Researcher: The target is an EexN family lipoprotein from Moraxella, possibly just one domain of it, and the binder is a nanobody.

Target sequence: MKKLAIFTITLLSLTACKQETYTVDFLKENEQKRNEVLEACKQNKQSDENCNNANEAQTRIKSEEFKKSMFEKPNSK

Starting design: QVQLQESGGGLVQAGGSLRLSCAASGRTFGILYMGWFRQAPGKEREFVAAVSWSDGSTYYADSVKGRFTISRDNAKNTVFLQMNSLKPEDTAVYYCAGIVLVLSGRVVEAYTYWGKGTQVTVSS

Co-folded model of the target and the binder:
Amino acid sequence: MKKLAIFTITLLSLTACKQETYTVDFLKENEQKRNEVLEACKQNKQSDENCNNANEAQTRIKSEEFKKSMFEKPNSK
Amino acid sequence: QVQLQESGGGLVQAGGSLRLSCAASGRTFGILYMGWFRQAPGKEREFVAAVSWSDGSTYYADSVKGRFTISRDNAKNTVFLQMNSLKPEDTAVYYCAGIVLVLSGRVVEAYTYWGKGTQVTVSS
Repeated sequence: MKKLAIFTITLLSLTACKQETYTVDFLKENEQKRNEVLEACKQNKQSDENCNNANEAQTRIKSEEFKKSMFEKPNSK
Repeated sequence: QVQLQESGGGLVQAGGSLRLSCAASGRTFGILYMGWFRQAPGKEREFVAAVSWSDGSTYYADSVKGRFTISRDNAKNTVFLQMNSLKPEDTAVYYCAGIVLVLSGRVVEAYTYWGKGTQVTVSS
């Protein structure tokens, strides 16, 4: 019964330690990745470029949320 | 860690004026926006006015345009609200609010902070 396989490749290997570069726009659109990068930045486990870009993405999101609250008077309909 | 402190509230006759101040203190790395919201008894909190720290743009709720003026002192992380031609319906607790940048290790984080509020009462 043994089989085949071991090709058990685990894509789950630790390649996550590579320093992929993420743009500000990508991090704005991908909340999960943005939060992962920010947490890694707090622990000194991320590149300066990605931390700067994640900081900028979060700043833009907070600014947009605040602007919406100023104009959130939903159309009264 | 960061605190917003309001001052300047009080009781005033209709048609009168008040000036509110709010200072951000503590470990601030910077400010994106500061401004004012208000909440009258039995009502939802509503936006009043705000100013952008990046370009000085100002924003006002329609109910206060022409009567209230927001301004800032960048060097002191302080925002002011000059309230003129006050009406009884302006009676509320006025809250300072801001999007403040805080340095946490290598991360610049943006948080929303709120003051404790200052009462403004406009008698008719």

How does the binder sit?

Modeller: Mostly against the target's helices. Numbering is sequential along each chain, with no antibody scheme. In CDR3, Arg106 forms a salt bridge with target Asp48, Val107 rests against target Leu38 and Lys42, and the backbone of Val108 hydrogen-bonds to target Asn55. The binder's Tyr33, Phe37, Phe47, Ala50, Tyr59 and Ile99 cover a patch around target Phe66 and Met70. All structures and outcomes here are computed, and none is confirmed by experiment.

Researcher: Do glutamate in place of the binder's Tyr33 and asparagine in place of Thr112 reduce predicted affinity?

Modeller: No, they raise it, and this design becomes the running best. In CDR1, tyrosine lay against target Ser63, Phe66 and Lys67. Glutamate leaves Lys67, stays against the other two and adds a hydrogen bond to Ser63. Asn112 grazes target Phe66, where threonine had no lasting contact, while binder Ala50 loses touch with it. The hydrogen bond may help, but neither mutation can be credited alone.

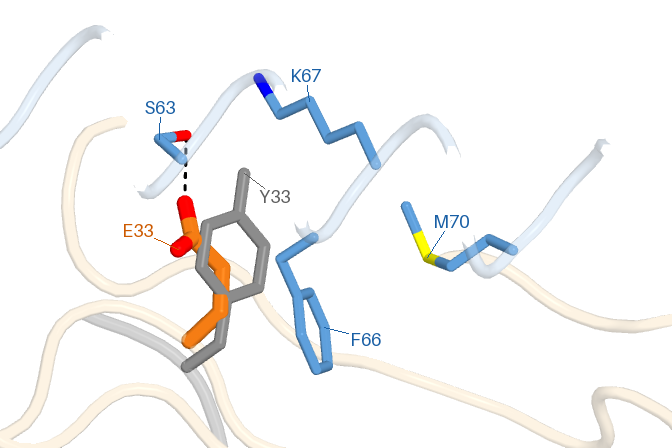
Glutamate (orange) in place of Tyr33 (gray), with target Ser63, Phe66, Lys67 and Met70 in blue. Only one of the repeated predictions is pictured each time, with dashes for its possible hydrogen bonds; the discussion ignores those that don't recur across predictions.

Researcher: Estimate whether serine in place of Arg106 improves, impairs or maintains binding.

Modeller: It likely impairs it severely. Arginine reached target Asp48, Cys51 and the backbone of Gln46. Serine keeps the backbone hydrogen bond to target Asn55 and finds the backbone of Cys41, but is too short and uncharged to replace the salt bridge, which probably explains the drop. Binder Val108 also loses a backbone hydrogen bond to target Gln58.

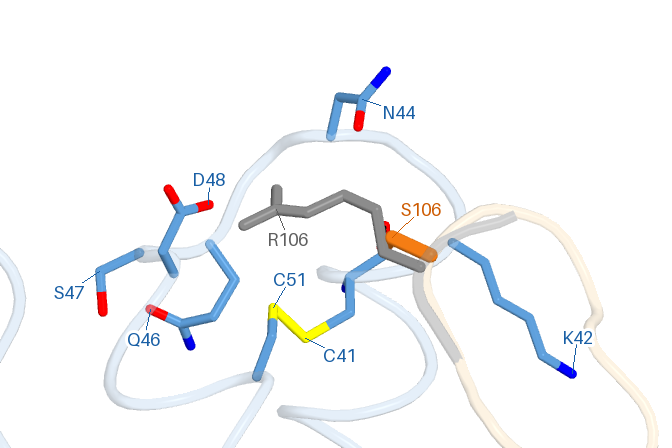
Serine in place of Arg106, near target Cys41, Gln46, Asp48 and Cys51.

Researcher: With histidine in place of Glu33 and methionine in place of Ala50, is the design predicted to bind more strongly?

Modeller: No, it appears to bind more weakly. Histidine keeps the hydrogen bond to target Ser63 and also touches Lys67. Methionine, in CDR2, adds target Phe66 to alanine's contact with Met70. These added contacts don't explain the decline.

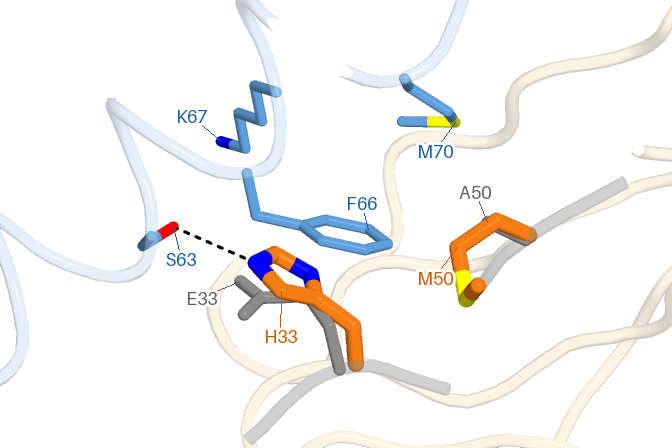
Histidine in place of Glu33 and methionine in place of Ala50, with target Ser63, Phe66, Lys67 and Met70.

Researcher: Is predicted binding better with lysine in place of Arg106 and tyrosine in place of Glu109, or not?

Modeller: Not better; about the same, so the running best stands. Lysine gives up target Gln46 and Cys51 but keeps the Asp48 salt bridge, suggesting that the charge matters most. Tyrosine leans on target Lys42, where glutamate formed a salt bridge.

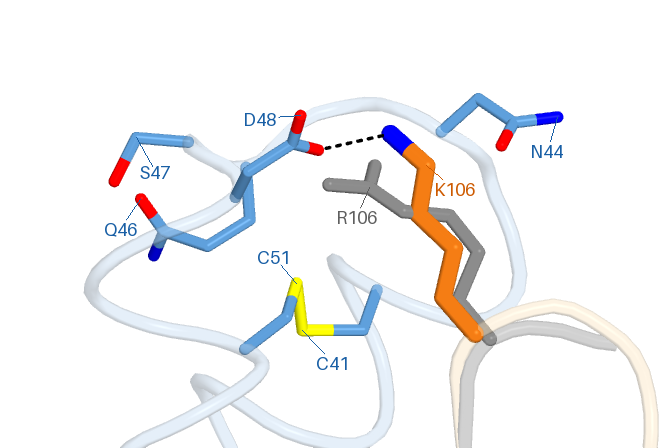
Lysine in place of Arg106, near target Gln46, Asp48 and Cys51.

Researcher: Would glycine in place of Val107 be preferred over the running best?

Modeller: No, the running best is predicted to bind far better. Valine nestled against target Leu38 and Lys42, whereas the glycine design cannot be placed reliably on the target. Losing the side chain plausibly removes a hydrophobic anchor and loosens CDR3.

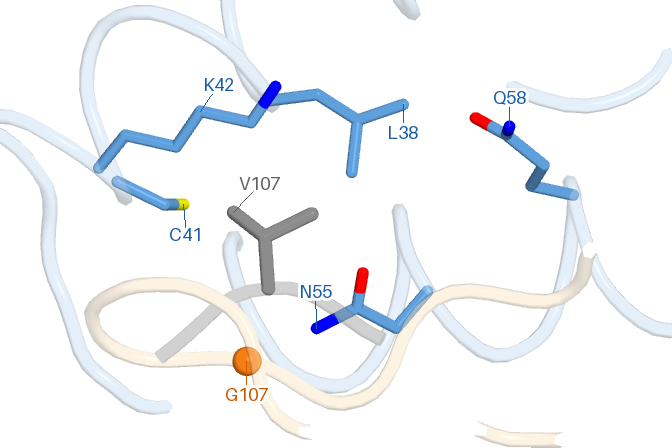
Glycine in place of Val107, with target Leu38, Cys41 and Lys42.

Researcher: True or false: lysine in place of Arg106 with proline in place of Ala110 would cost some binding.

Modeller: False; the predicted gain is large, and this is the new running best. Lysine again holds target Asp48 and Asn55. Alanine touched only target Lys62, while proline lies across Gln58, Thr59 and Lys62, and its ring may also stiffen CDR3. Lysine's earlier appearance in a neutral design points toward proline, though no design isolates it.

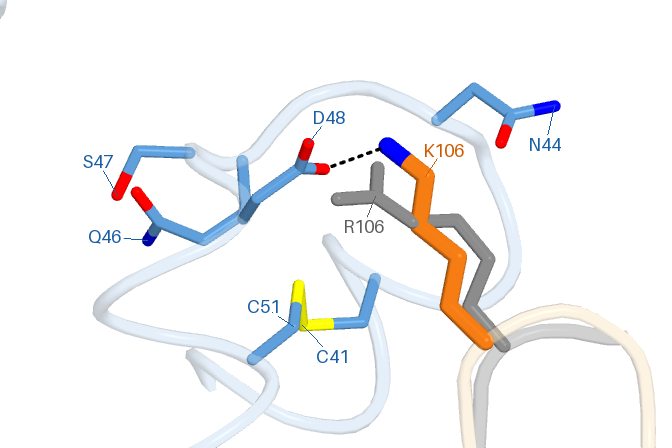
Lysine in place of Arg106, with target Cys41, Gln46 and Asp48.

Researcher: Does asparagine in place of Val108 lower the modelled affinity?

Modeller: Yes, it lowers it. Asparagine stays against target Asn55 and keeps that backbone hydrogen bond, but the one to Gln58 goes, and binder Pro110 slips off target Thr59. Branched valine may be better at holding the loop in an extended shape.

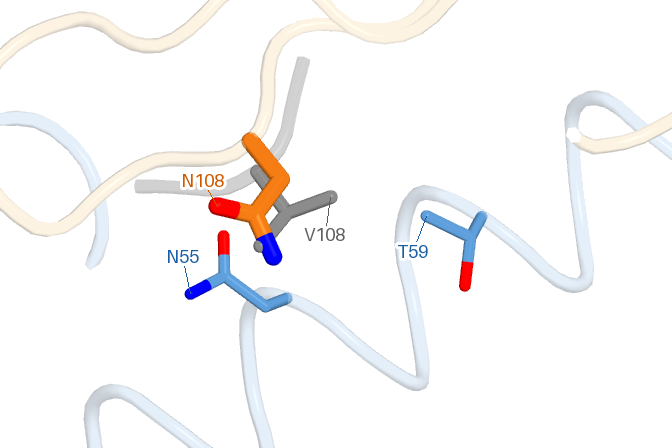
Asparagine in place of Val108, beside target Asn55 and Thr59.

Researcher: What is your estimate for tryptophan in place of Ser54 with threonine in place of Lys106?

Modeller: They likely impair binding. Tryptophan, in CDR2, only brushes target Lys67, where serine made no stable contact. Threonine trades the salt bridge with target Asp48 for a hydrogen bond to the Cys41 backbone. That echoes serine at 106, so the lost charge is the likelier cause.

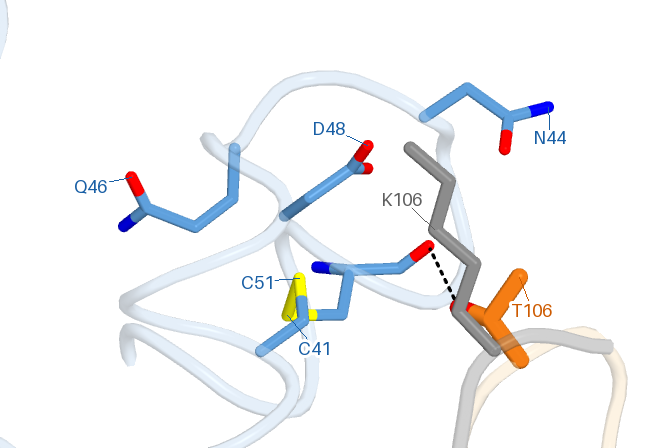
Threonine in place of Lys106, near target Cys41 and Asp48.

Researcher: Is a design with phenylalanine in place of Leu101 and glutamate in place of Pro110 predicted to bind more strongly?

Modeller: No, it appears to bind far more weakly, and its position on the target is uncertain. Leucine skimmed target Thr59, and proline covered Gln58, Thr59 and Lys62. Both mutations put larger side chains by that stretch of helix, and either could be responsible.

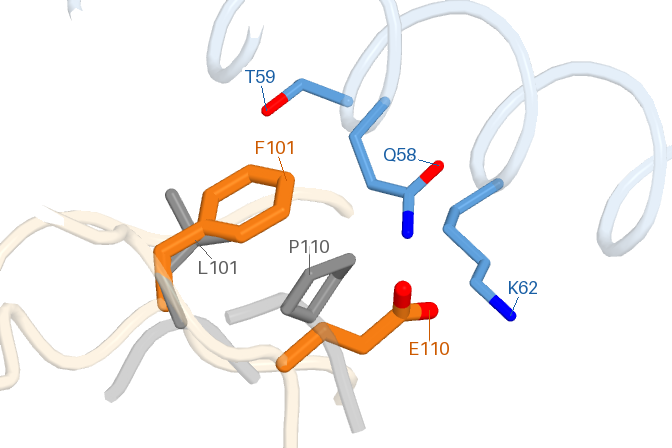
Phenylalanine in place of Leu101 and glutamate in place of Pro110, with target Gln58, Thr59 and Lys62.

Researcher: Is binding expected to be better with tyrosine in place of Ser104?

Modeller: No, essentially unchanged, and the mutation is not kept. Neither side chain keeps in contact with the target from this CDR3 position. Elsewhere, binder Phe37 picks up target Ser69, to no evident benefit.

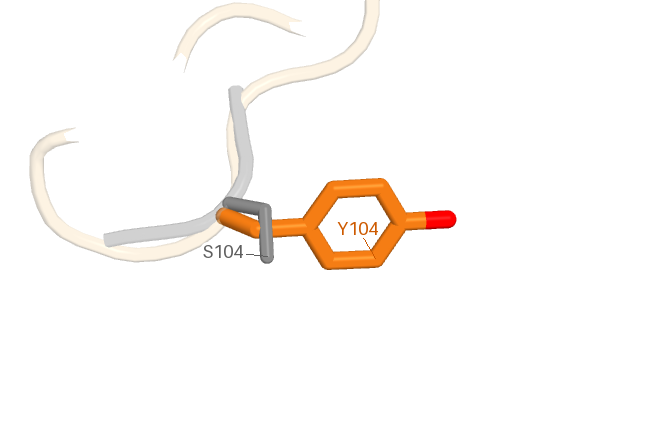
Tyrosine in place of Ser104, with no target residue near enough to draw.

Researcher: Would phenylalanine in place of Leu101, alone, be preferred over the running best?

Modeller: No, the predictions strongly favor the running best. The ring presses on target Thr59, which leucine only skimmed, while binder Pro110 loses its contact there. The extra bulk seems to crowd proline away.

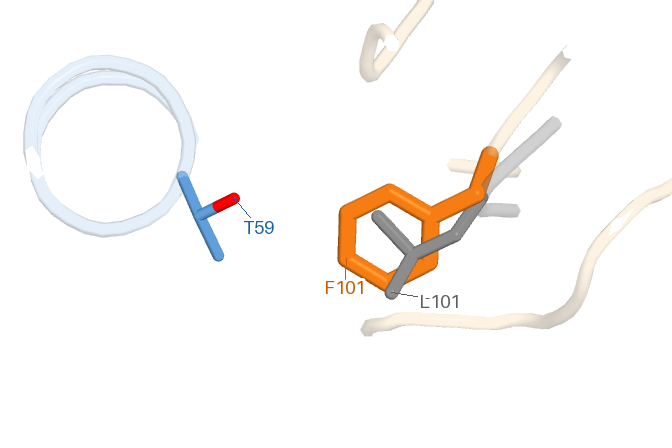
Phenylalanine in place of Leu101, beside target Thr59.

Researcher: True or false: lysine in place of Leu32 with tyrosine in place of Lys106 would cost binding.

Modeller: True, predicted binding falls. In CDR1, Lys32 touches target Thr59 and Ser63 as leucine did, and binder Glu33 gains a salt bridge with target Lys67. Tyr106 rests on target Asn44 but gives up Asp48. The mutations aren't separated, but the result fits the other uncharged residues at 106.

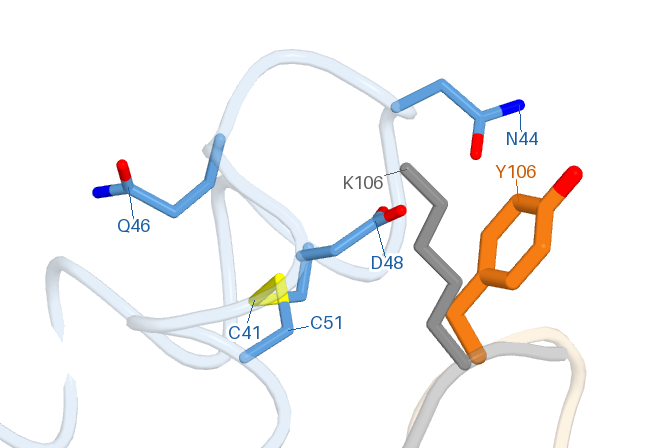
Tyrosine in place of Lys106, near target Asn44 and Asp48.

Researcher: Does lysine in place of Pro110 reduce predicted affinity?

Modeller: Yes, sharply, and no dependable binding arrangement emerges. Proline fitted against target Gln58, Thr59 and Lys62. Lysine is long and flexible, and would bring a positive charge near Lys62. The design with glutamate here also fared badly, although its second mutation was damaging alone.

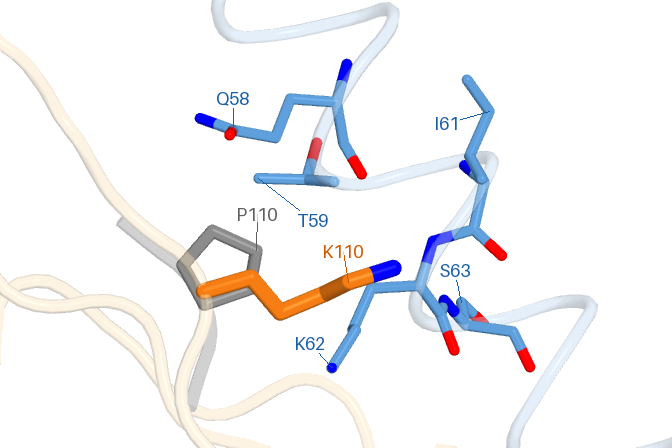
Lysine in place of Pro110, overlaid on the earlier design's pose, with target Gln58, Thr59 and Lys62.

Researcher: Estimate the effect of aspartate in place of the binder's Tyr59.

Modeller: It likely maintains binding, so the running best stays. This CDR2 tyrosine touched target Lys67 and Met70. Aspartate keeps only Met70, while binder Phe47 gains target Phe71. The aromatic ring seems dispensable.

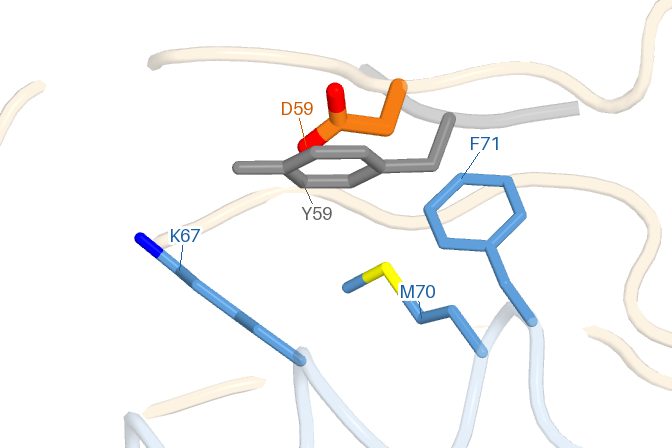
Aspartate in place of binder Tyr59, with target Lys67, Met70 and Phe71.

Researcher: Is isoleucine in place of Val107 predicted to bind more strongly?

Modeller: No, more weakly. Valine fits among target Leu38, Cys41 and Lys42, and isoleucine loses Lys42. Taken with the glycine result, this suggests a site that needs filling but has little room for another carbon.

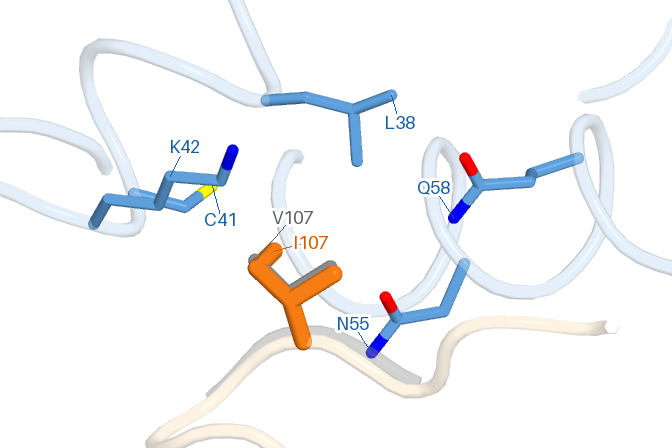
Isoleucine in place of Val107, with target Leu38, Cys41 and Lys42.

Researcher: Is modelled binding better with alanine in place of Leu32, or not?

Modeller: Better, yes, and it becomes the running best. Alanine only grazes target Thr59 and Ser63, where leucine sat firmly. Binder Glu33 gains a salt bridge with target Lys67 and binder Leu101 settles onto Thr59, although binder Glu109 loses its salt bridge with target Lys42. A smaller side chain may let its neighbors seat better.

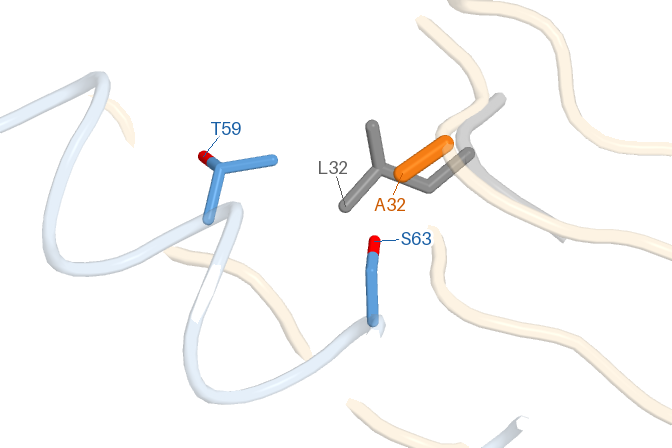
Alanine in place of Leu32, beside target Thr59 and Ser63.

Researcher: Would arginine in place of Ile99 be preferred over the running best?

Modeller: No, it is predicted to bind far worse. At the base of CDR3, arginine keeps isoleucine's contacts with target Lys62 and Phe66 and adds Ser63. However, binder Phe37 shifts from target Phe66 to Met70, binder Tyr59 loses Met70, and binder Val108 loses its hydrogen bond to target Gln58. A long, charged side chain probably disrupts this hydrophobic patch.

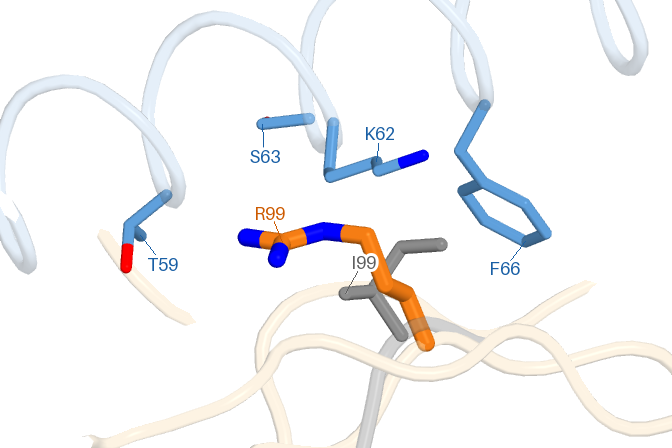
Arginine in place of Ile99, with target Lys62, Ser63 and Phe66.

Researcher: Which design is best overall?

Modeller: The one carrying Ala32, Glu33, Lys106, Pro110 and Asn112. It is predicted to bind far better than the start, with a confidently modelled interface.

Final design: QVQLQESGGGLVQAGGSLRLSCAASGRTFGIAEMGWFRQAPGKEREFVAAVSWSDGSTYYADSVKGRFTISRDNAKNTVFLQMNSLKPEDTAVYYCAGIVLVLSGKVVEPYNYWGKGTQVTVSS

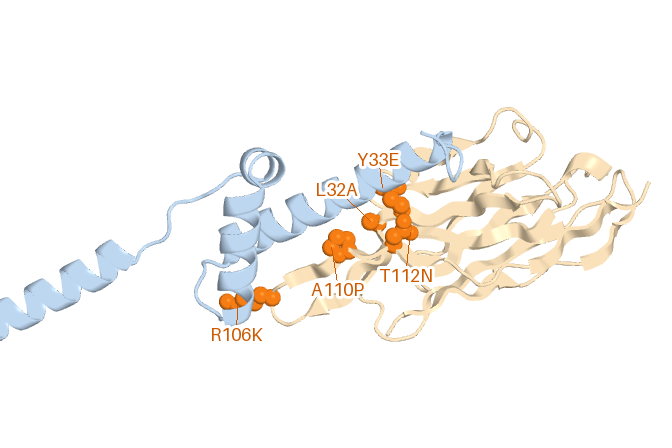
The final complex, with the target pale blue, the binder pale orange and the mutated side chains as orange spheres.

Researcher: What does this target want from a binder?

Modeller: The predictions favor a closely fitted CDR3: a positive side chain at 106 for target Asp48, valine at 107 against Leu38, Cys41 and Lys42, valine at 108 with its backbone bonded to Asn55 and Gln58, and proline at 110 across Gln58, Thr59 and Lys62. They also favor hydrophobic cover for target Phe66 and Met70, from binder Ile99, Phe37 and Phe47. In CDR1, they favor a small residue at 32 beside a glutamate at 33 that reaches target Ser63 and Lys67.

Binder positions 59 and 104 look tolerant. The predictions argue against uncharged residues at 106, shrinking or enlarging Val107, asparagine at 108, an aromatic ring at 101, and long, charged side chains at 99 or 110.